The endoribonuclease YbeY from Bacillus anthracis poses a mixed chemical problem: at this site, oily side chains lie among charged ones, many of them on loops. A binder has to cover the oily patches while leaving polar groups with water or a suitable partner.

The target sequence is: MSLLIDFIDETEEVKEEYVNLIREILGKAAQMEKIEDGAELSVTFVDNERIREINRDYRDKDQPTDVISFAMEEMGEGEMEIVGVEMPRMLGDLIISIPRAKEQAEEYGHSFDRELGFLALHGFLHLLGYDHMTEEDEKEMFGRQKEILEAFGLGR

The starting 68-residue minibinder is: MKFLKRAEPYPSNAFKLQIRELDEQYEERLAKLSSEKDRKELEEFFEEAFQYYHGEHLRALERNKKRN

Predicted starting complex, target first:
């Protein structure tokens, strides 16, 4: 498995064990979605103020949120490459609010690692194009998330 | 790094990683050239590549605004 993830922790609060958990969860998800070796993404952990700024400035939503996905790929477009430059496949960014994830874990009765794993996985599937879905597609996405989380002992 | 500095104002670390890779390839190939003409041609080629990826990033930002 060779999904390449660049982690940036702006909060300086995220223990390495949580970083490793996310790496494993997203690696499994990439395998199940048949993403080729060497695909890349970044995961950035931020506070509520920072994610609100990003949400406002780049999504026109002046409010905090739990996770933002910036998908770099569009289905069926952006396929042309510049001849003479070979670039890795870049999936995009996941930006996760740690304080919001802690709040949600408490509100929903989940462990923090369960909530963090869910937010990362959910955001990753959105990067891959699991947006704008029918009700049936949404059920399939939810089923995939549950299956993967259960494999890591995070089903509930 | 010649191009990465121009990517720094954007919040996307994915874009910065992409441009860092572009810079690394530029520097590696530039180091193999001694002719001023060849070095200038390489610089112009990589400037075009930067503009392509920068344009793709701007389009991605617009797509992400419309998804909600």
């Amino acid at each position: 498995m060779s999904l390449l993830i660049d982690f940036i922790d702006e909060t300086e609060e995220v223990k390495e064990e949580y970083v490793n958990l996310i790496r494993e969860i997203l690696g499994k998800a990439a395998q199940m979605e048949k993403i080729e070796d060497g695909a890349e993404l970044s995961v950035t952990f931020v506070d509520n103020e920072r994610i609100r700024e990003i949400n406002r400035d780049y999504r026109d939503k002046d409010q905090p949120t739990d996770v933002i996905s910036f998908a770099m790929e569009e289905m069926g477009e952006g396929e042309m490459e510049i001849v003479g430059v070979e670039m890795p496949r870049m999936l995009g960014d996941l930006i996760i609010s740690i304080p919001r994830a802690k709040e949600q874990a408490e509100e929903y009765g989940h462990s923090f690692d369960r909530e963090l794993g869910f937010l990362a996985l959910h955001g990753f599937l959105h990067l891959l194009g699991y947006d704008h879905m029918t009700e049936e597609d949404e059920k399939e996405m939810f089923g995939r998330q549950k299956e993967i989380l259960e494999a890591f002992g995070l089903g509930r | 790094m010649k191009f990465l500095k121009r990517a720094e104002p954007y919040p996307s670390n994915a874009f910065k990683l992409q441009i860092r890779e572009l810079d690394e390839q530029y520097e590696e190939r530039l180091a193999k050239l001694s002719s001023e003409k060849d070095r200038k041609e390489l610089e112009e080629f990589f400037e075009e590549a930067f503009q392509y990826y920068h344009g793709e990033h701007l389009r991605a930002l617009e797509r992400n605004k419309k998804r909600n």

All structures and effects on binding are computed rather than measured, so they may be mistaken. Every mutation is in the binder, and each variant is built from and compared with the best design so far. Mutations carry forward only where stated.

## Variant 1

What does P11K do in a binder loop? It is predicted to boost binding and is kept. Proline rests against target Tyr58, whereas lysine lies along target Ile54 and forms a salt bridge with Asp57. That pairing may help in this design, despite the target's positive Arg50 nearby.

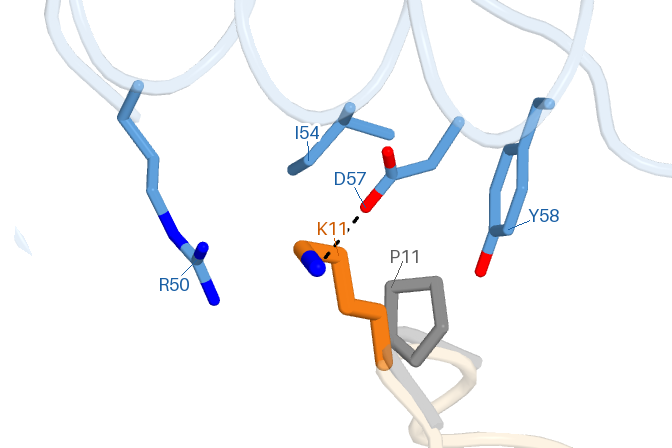
P11K near target Arg50, Ile54 and Asp57, with the old side chain gray, the new one orange and target residues blue. Dashes in these pictures mark polar contacts in a single prediction; some don't hold up in repeat predictions, and the text doesn't count them.

## Variant 2

Do Q25Y in helix 2 and N64Y in helix 3 help? Predicted binding hardly changes. Tyr25 retains a hydrogen bond to the target's Glu86 backbone and adds packing, while Tyr64 swaps a bond to target Ala71 for one to Arg59. The extra contact brings no evident benefit.

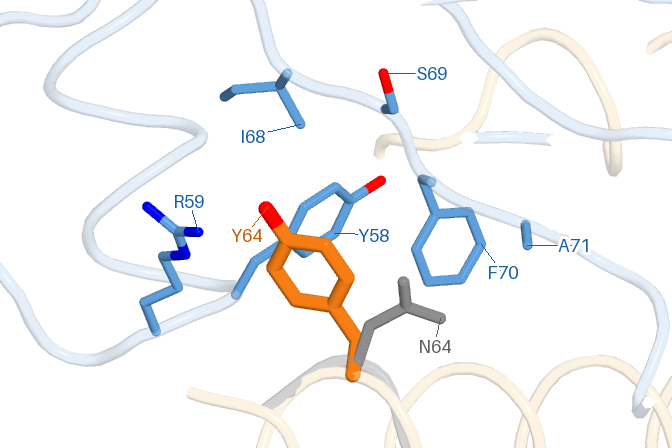
N64Y beside target Tyr58, Arg59, Phe70 and Ala71.

## Variant 3

How do A14E and L17S in helix 2 fare? This is expected to be an equally good binder. Glu14 touches more of the target but nears its acidic Glu40 and Asp93, and Ser17 gives up most of leucine's packing. Gains and costs may cancel.

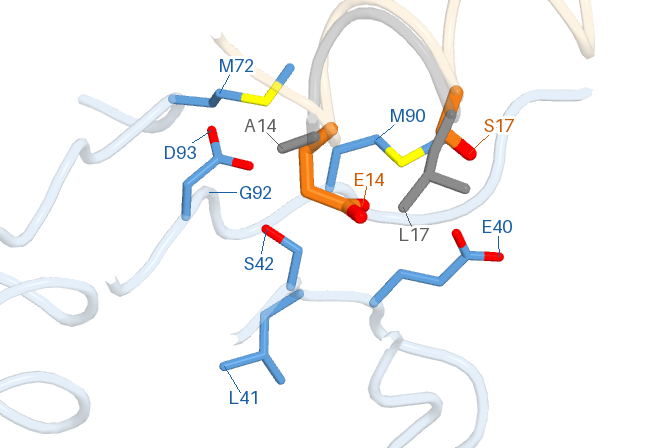
A14E and L17S among target Glu40, Met90 and Asp93.

## Variant 4

What follows from F46I in helix 3? It is predicted to diminish binding. Phenylalanine sits against target Val85, which isoleucine only grazes, so the smaller, branched side chain probably covers this oily spot less well.

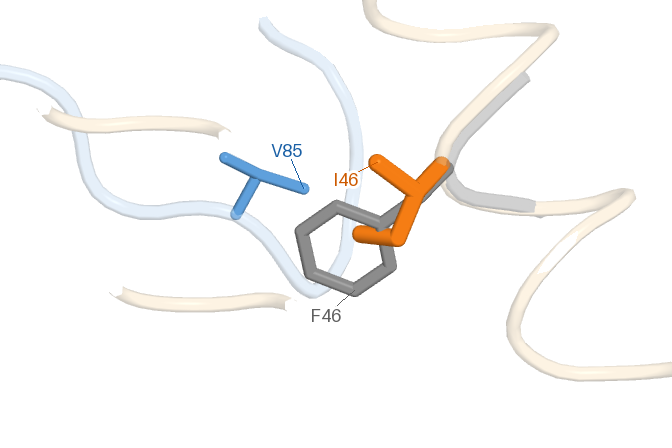
F46I next to target Val85.

## Variant 5

Do the conservative K11R and F45Y matter? The result is expected to be a slightly weaker binder. Arg11 keeps the bridge to target Asp57, and Tyr45 in helix 3 adds a hydrogen bond to the target's Val83 backbone. Binder Arg67 loses its bridge to target Asp131, but the cause of the drop is unclear.

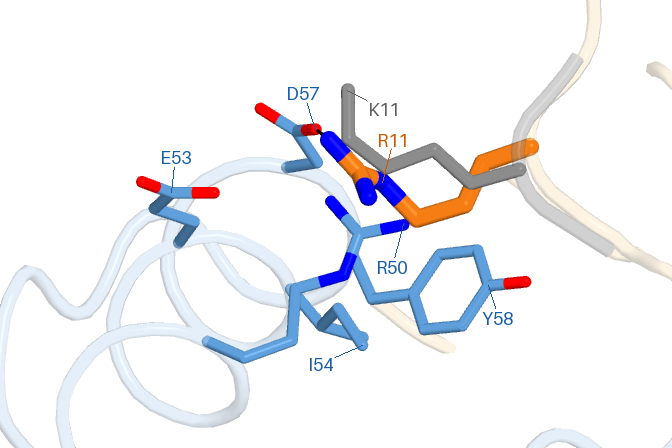
K11R near target Arg50, Asp57 and Tyr58.

## Variant 6

What about L17Y with K65H? Together they are predicted to diminish binding. Tyr17 hydrogen-bonds to target Asp6 but leaves Met90, while His65, late in helix 3, adds packing against target Tyr58 and Arg59. One ring may fit awkwardly, though neither mutation is tested alone.

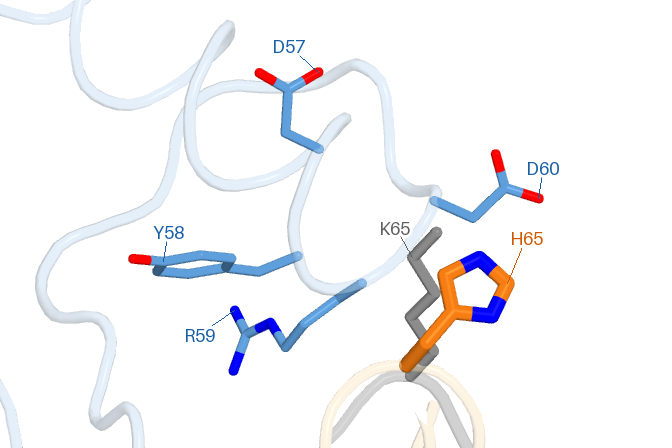
K65H beside target Tyr58, Arg59 and Asp60.

## Variant 7

How does helix 3 take A49V and E56R? The variant is expected to be a stronger binder, and both mutations carry forward. Alanine scarcely reaches target Ile82, whereas valine nestles against it and Val85. Arg56 replaces a glutamate with no steady partner and pairs with target Glu79. Oily packing, charge matching or both could be responsible.

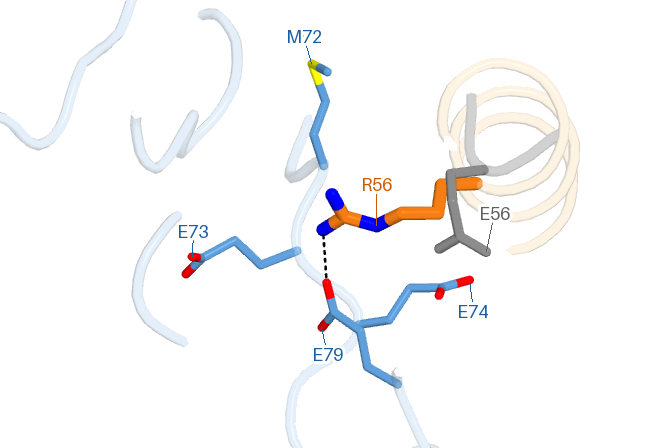
E56R near target Glu73, Glu74 and Glu79.

## Variant 8

What happens with A14V and R56E? They are predicted to diminish binding. Val14 adds contacts with target Leu41 and Met72, but neighboring binder residues lose theirs, suggesting crowding. Glu56 also forfeits the bridge to target Glu79, so either mutation could be at fault.

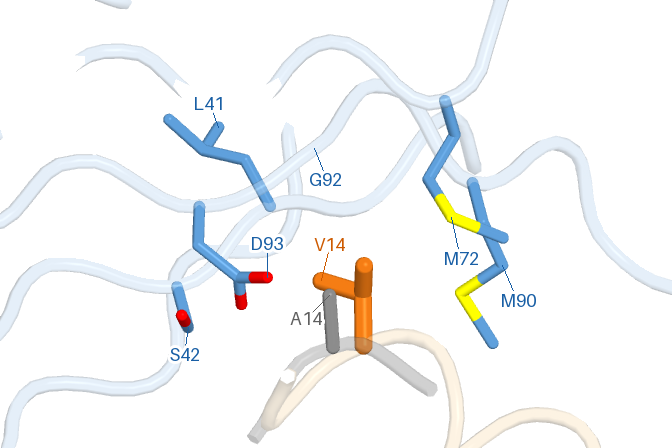
A14V among target Leu41, Met72, Met90 and Asp93.

## Variant 9

Do D38E and H57F in helix 3 make a difference? They are predicted to boost binding slightly, and both are kept. Position 38 has no steady target contact before or after, while both rings at 57 meet target Phe70. The oilier phenylalanine may suit that partner, although its effect is not isolated. Binder Arg56 loses its bridge here.

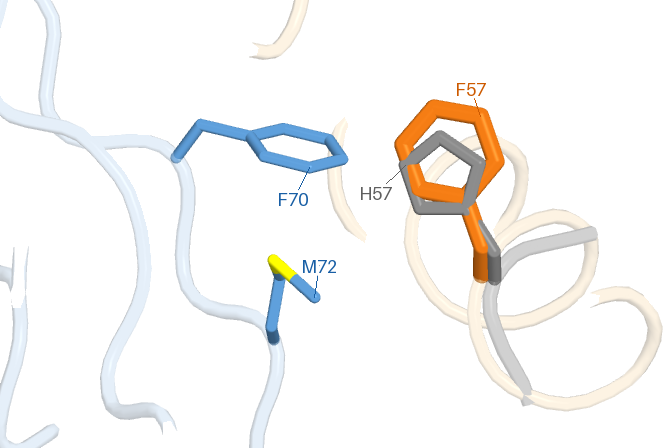
H57F beside target Phe70 and Met72.

## Variant 10

What if K11P restores the original proline? Expected binding stays about level. The bridge to target Asp57 gives way to packing against Tyr58, while binder Arg56 regains target Glu79. Lysine's earlier advantage apparently depends on the rest of the design.

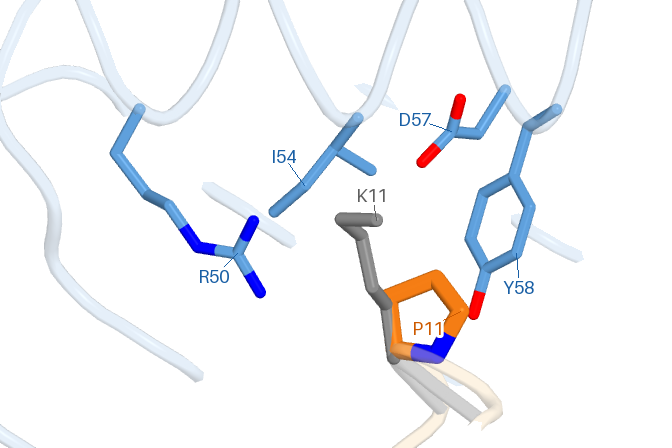
K11P near target Ile54, Asp57 and Tyr58.

## Variant 11

How do L17I and G55E compare? They leave predicted binding much the same. Isoleucine meets target Asp6 and Met90 just as leucine does, and position 55 in helix 3 has no lasting target contact either way.

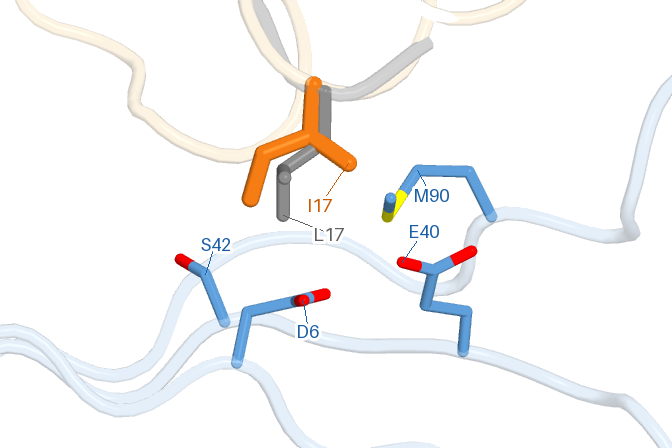
L17I beside target Asp6 and Met90.

## Variant 12

What comes of K11E with R63Y? A comparable binder is expected. Glu11 pairs with target Arg50 instead of Asp57, so either charge finds a partner here. Tyr63 in helix 3 trades a salt bridge with target Glu74 for packing against Met75 and a hydrogen bond to His132.

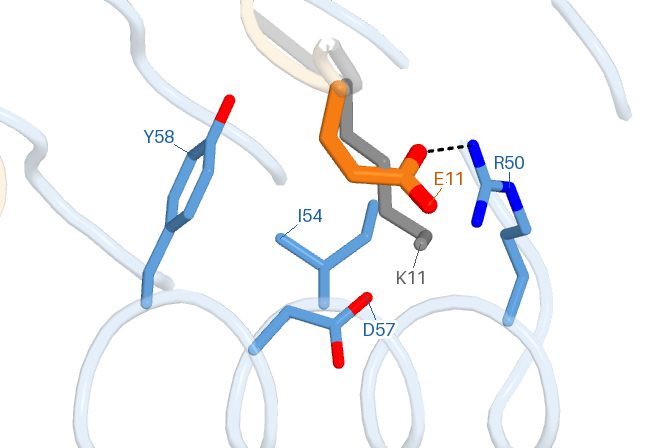
K11E near target Arg50 and Asp57.

## Variant 13

How does K11P behave alongside K2F? Binding is predicted to hold steady. Loop position 2 makes no stable target contact as either residue, and Pro11 again settles against target Tyr58 in place of lysine's bridge.

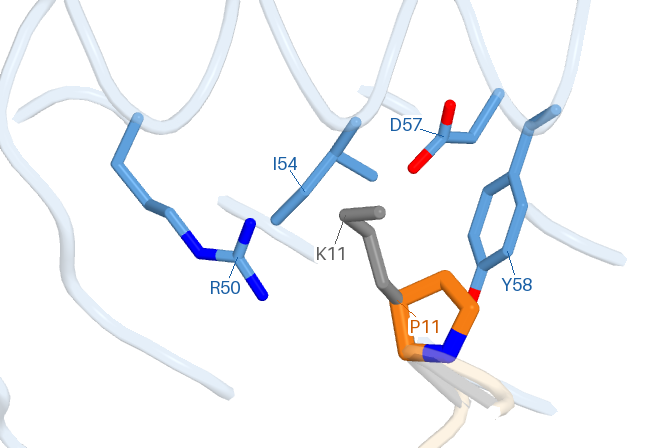
K11P with target Arg50, Asp57 and Tyr58.

## Variant 14

What do N13H and V49A do together? No real change in binding is predicted. His13 in helix 2 keeps the backbone bond to target Asp93 and bonds to Asp6 instead of Thr44. Ala49 loosens contact with target Ile82 and Val85, but binder Phe45 and Phe46 move onto Val85, perhaps compensating.

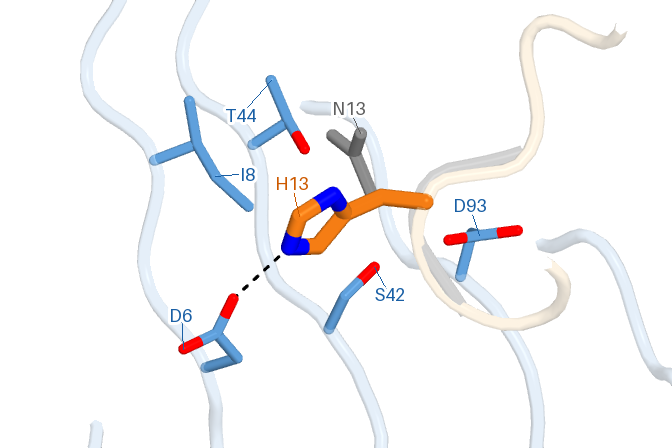
N13H among target Asp6, Thr44 and Asp93.

## Variant 15

Do L17A and R29Y shift the balance? The variant is expected to bind about as well. Ala17 only brushes target Asp6 and Met90, suggesting that leucine's packing is dispensable. Tyr29 in helix 2 preserves arginine's hydrogen bond to the target's Gly84 backbone.

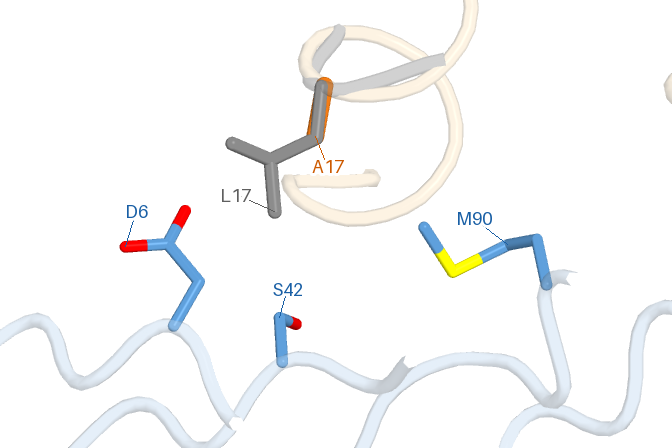
L17A near target Asp6, Ser42 and Met90.

## Variant 16

What is the effect of Q25V and R59M? Predicted binding is little altered. Val25 loses the hydrogen bond to the target's Glu86 backbone, and Met59 in helix 3 loses the bridge to target Glu74. Neither link seems essential.

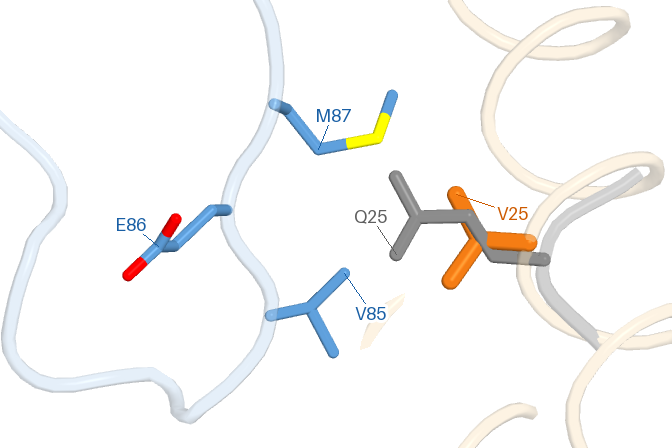
Q25V beside target Val85, Glu86 and Met87.

## Variant 17

How does Y52K in helix 3 fare? It is expected to be a similar binder. Tyrosine contacts target Met80 and Ile82, while lysine retains only Ile82. Its long carbon chain may partly stand in for the ring.

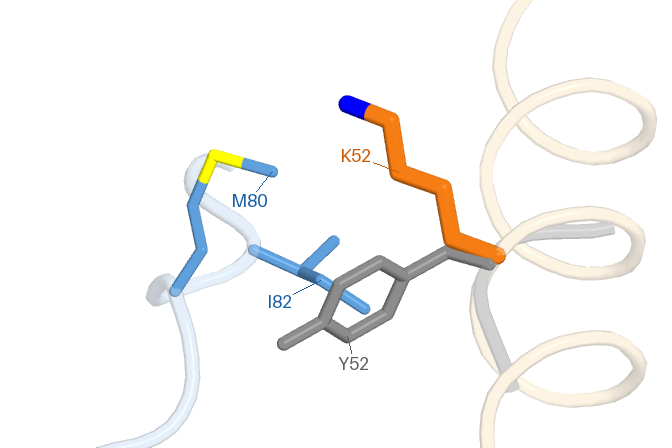
Y52K next to target Met80 and Ile82.

## Variant 18

Does R63Q change matters? Its predicted effect on binding is negligible. Glutamine gives up arginine's links to target Glu73 and Glu74 and merely skims Met75. A restored bridge from binder Arg56 to target Glu79 may offset the loss.

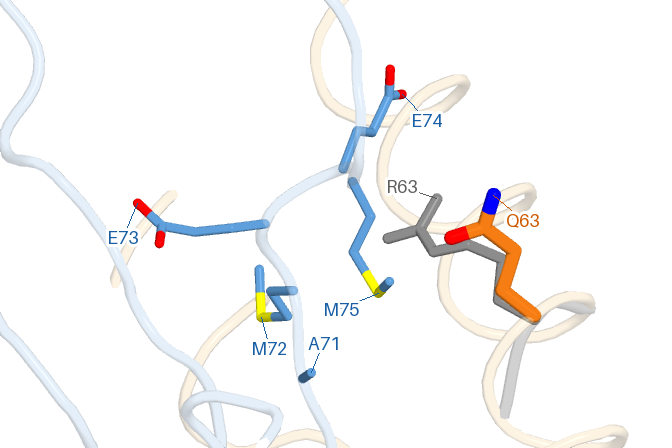
R63Q near target Glu73, Glu74 and Met75.

## Variant 19

Where do F45T and R67Y in helix 3 lead? Binding is expected to remain about the same. Thr45 leaves target Gly84 and hardly reaches Ile82, while Tyr67 loses arginine's bridge to target Asp131. The contacts do not explain why this costs so little.

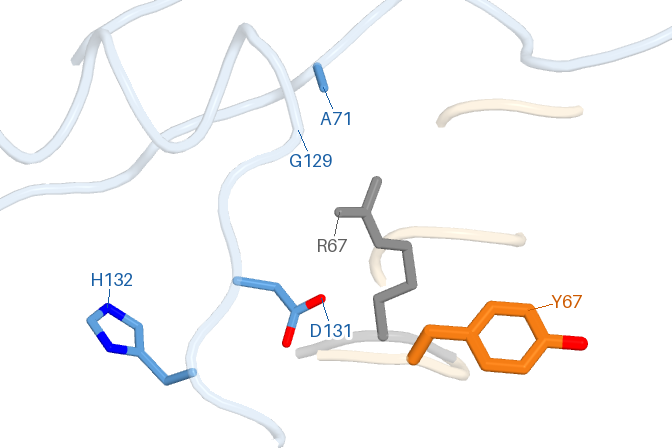
R67Y with target Asp131 and His132.

## What the target favors

The best design overall is variant 9, carrying P11K, D38E, A49V, E56R and H57F: MKFLKRAEPYKSNAFKLQIRELDEQYEERLAKLSSEKERKELEEFFEEVFQYYHGRFLRALERNKKRN

It is expected to be a far stronger binder than the start, and its interface is modelled with confidence.

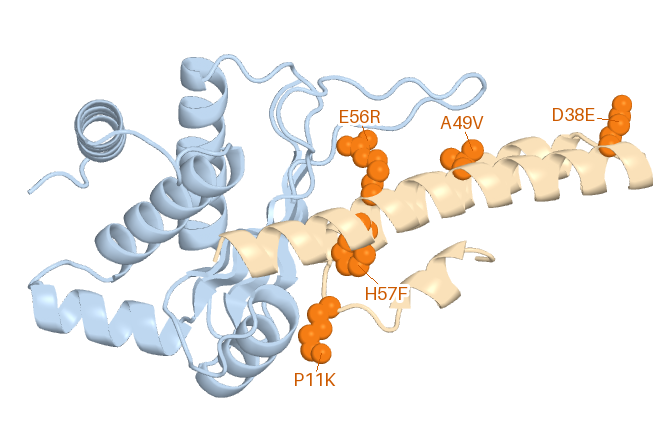
The final complex, with the target pale blue, the binder pale orange and side chains that differ from the start as orange spheres.

The predictions favor a binder whose residues 12 to 14 hydrogen-bond to target Asp93 while its helices cover two oily patches. Binder Leu22, Val49, Tyr52 and Tyr53 cover the target's stretch from Met80 to Met87, and binder Phe57, Ala60 and Leu61 gather around target Phe70. Valine at 49, arginine at 56 near the target's acidic loop and phenylalanine at 57 are favored, though each arrives as part of a pair. Binder Phe46 is preferred over isoleucine, even though its contact with target Val85 comes and goes.

Binder position 11 accepts lysine, proline or glutamate in the later variants, position 17 accepts small or aliphatic side chains, and the salt bridges from 59, 63 and 67 each appear dispensable. The predictions argue against F46I and, less directly because the mutations come in pairs, against valine at 14 with an acid at 56, tyrosine at 17 with histidine at 65 and, mildly, arginine at 11 with tyrosine at 45.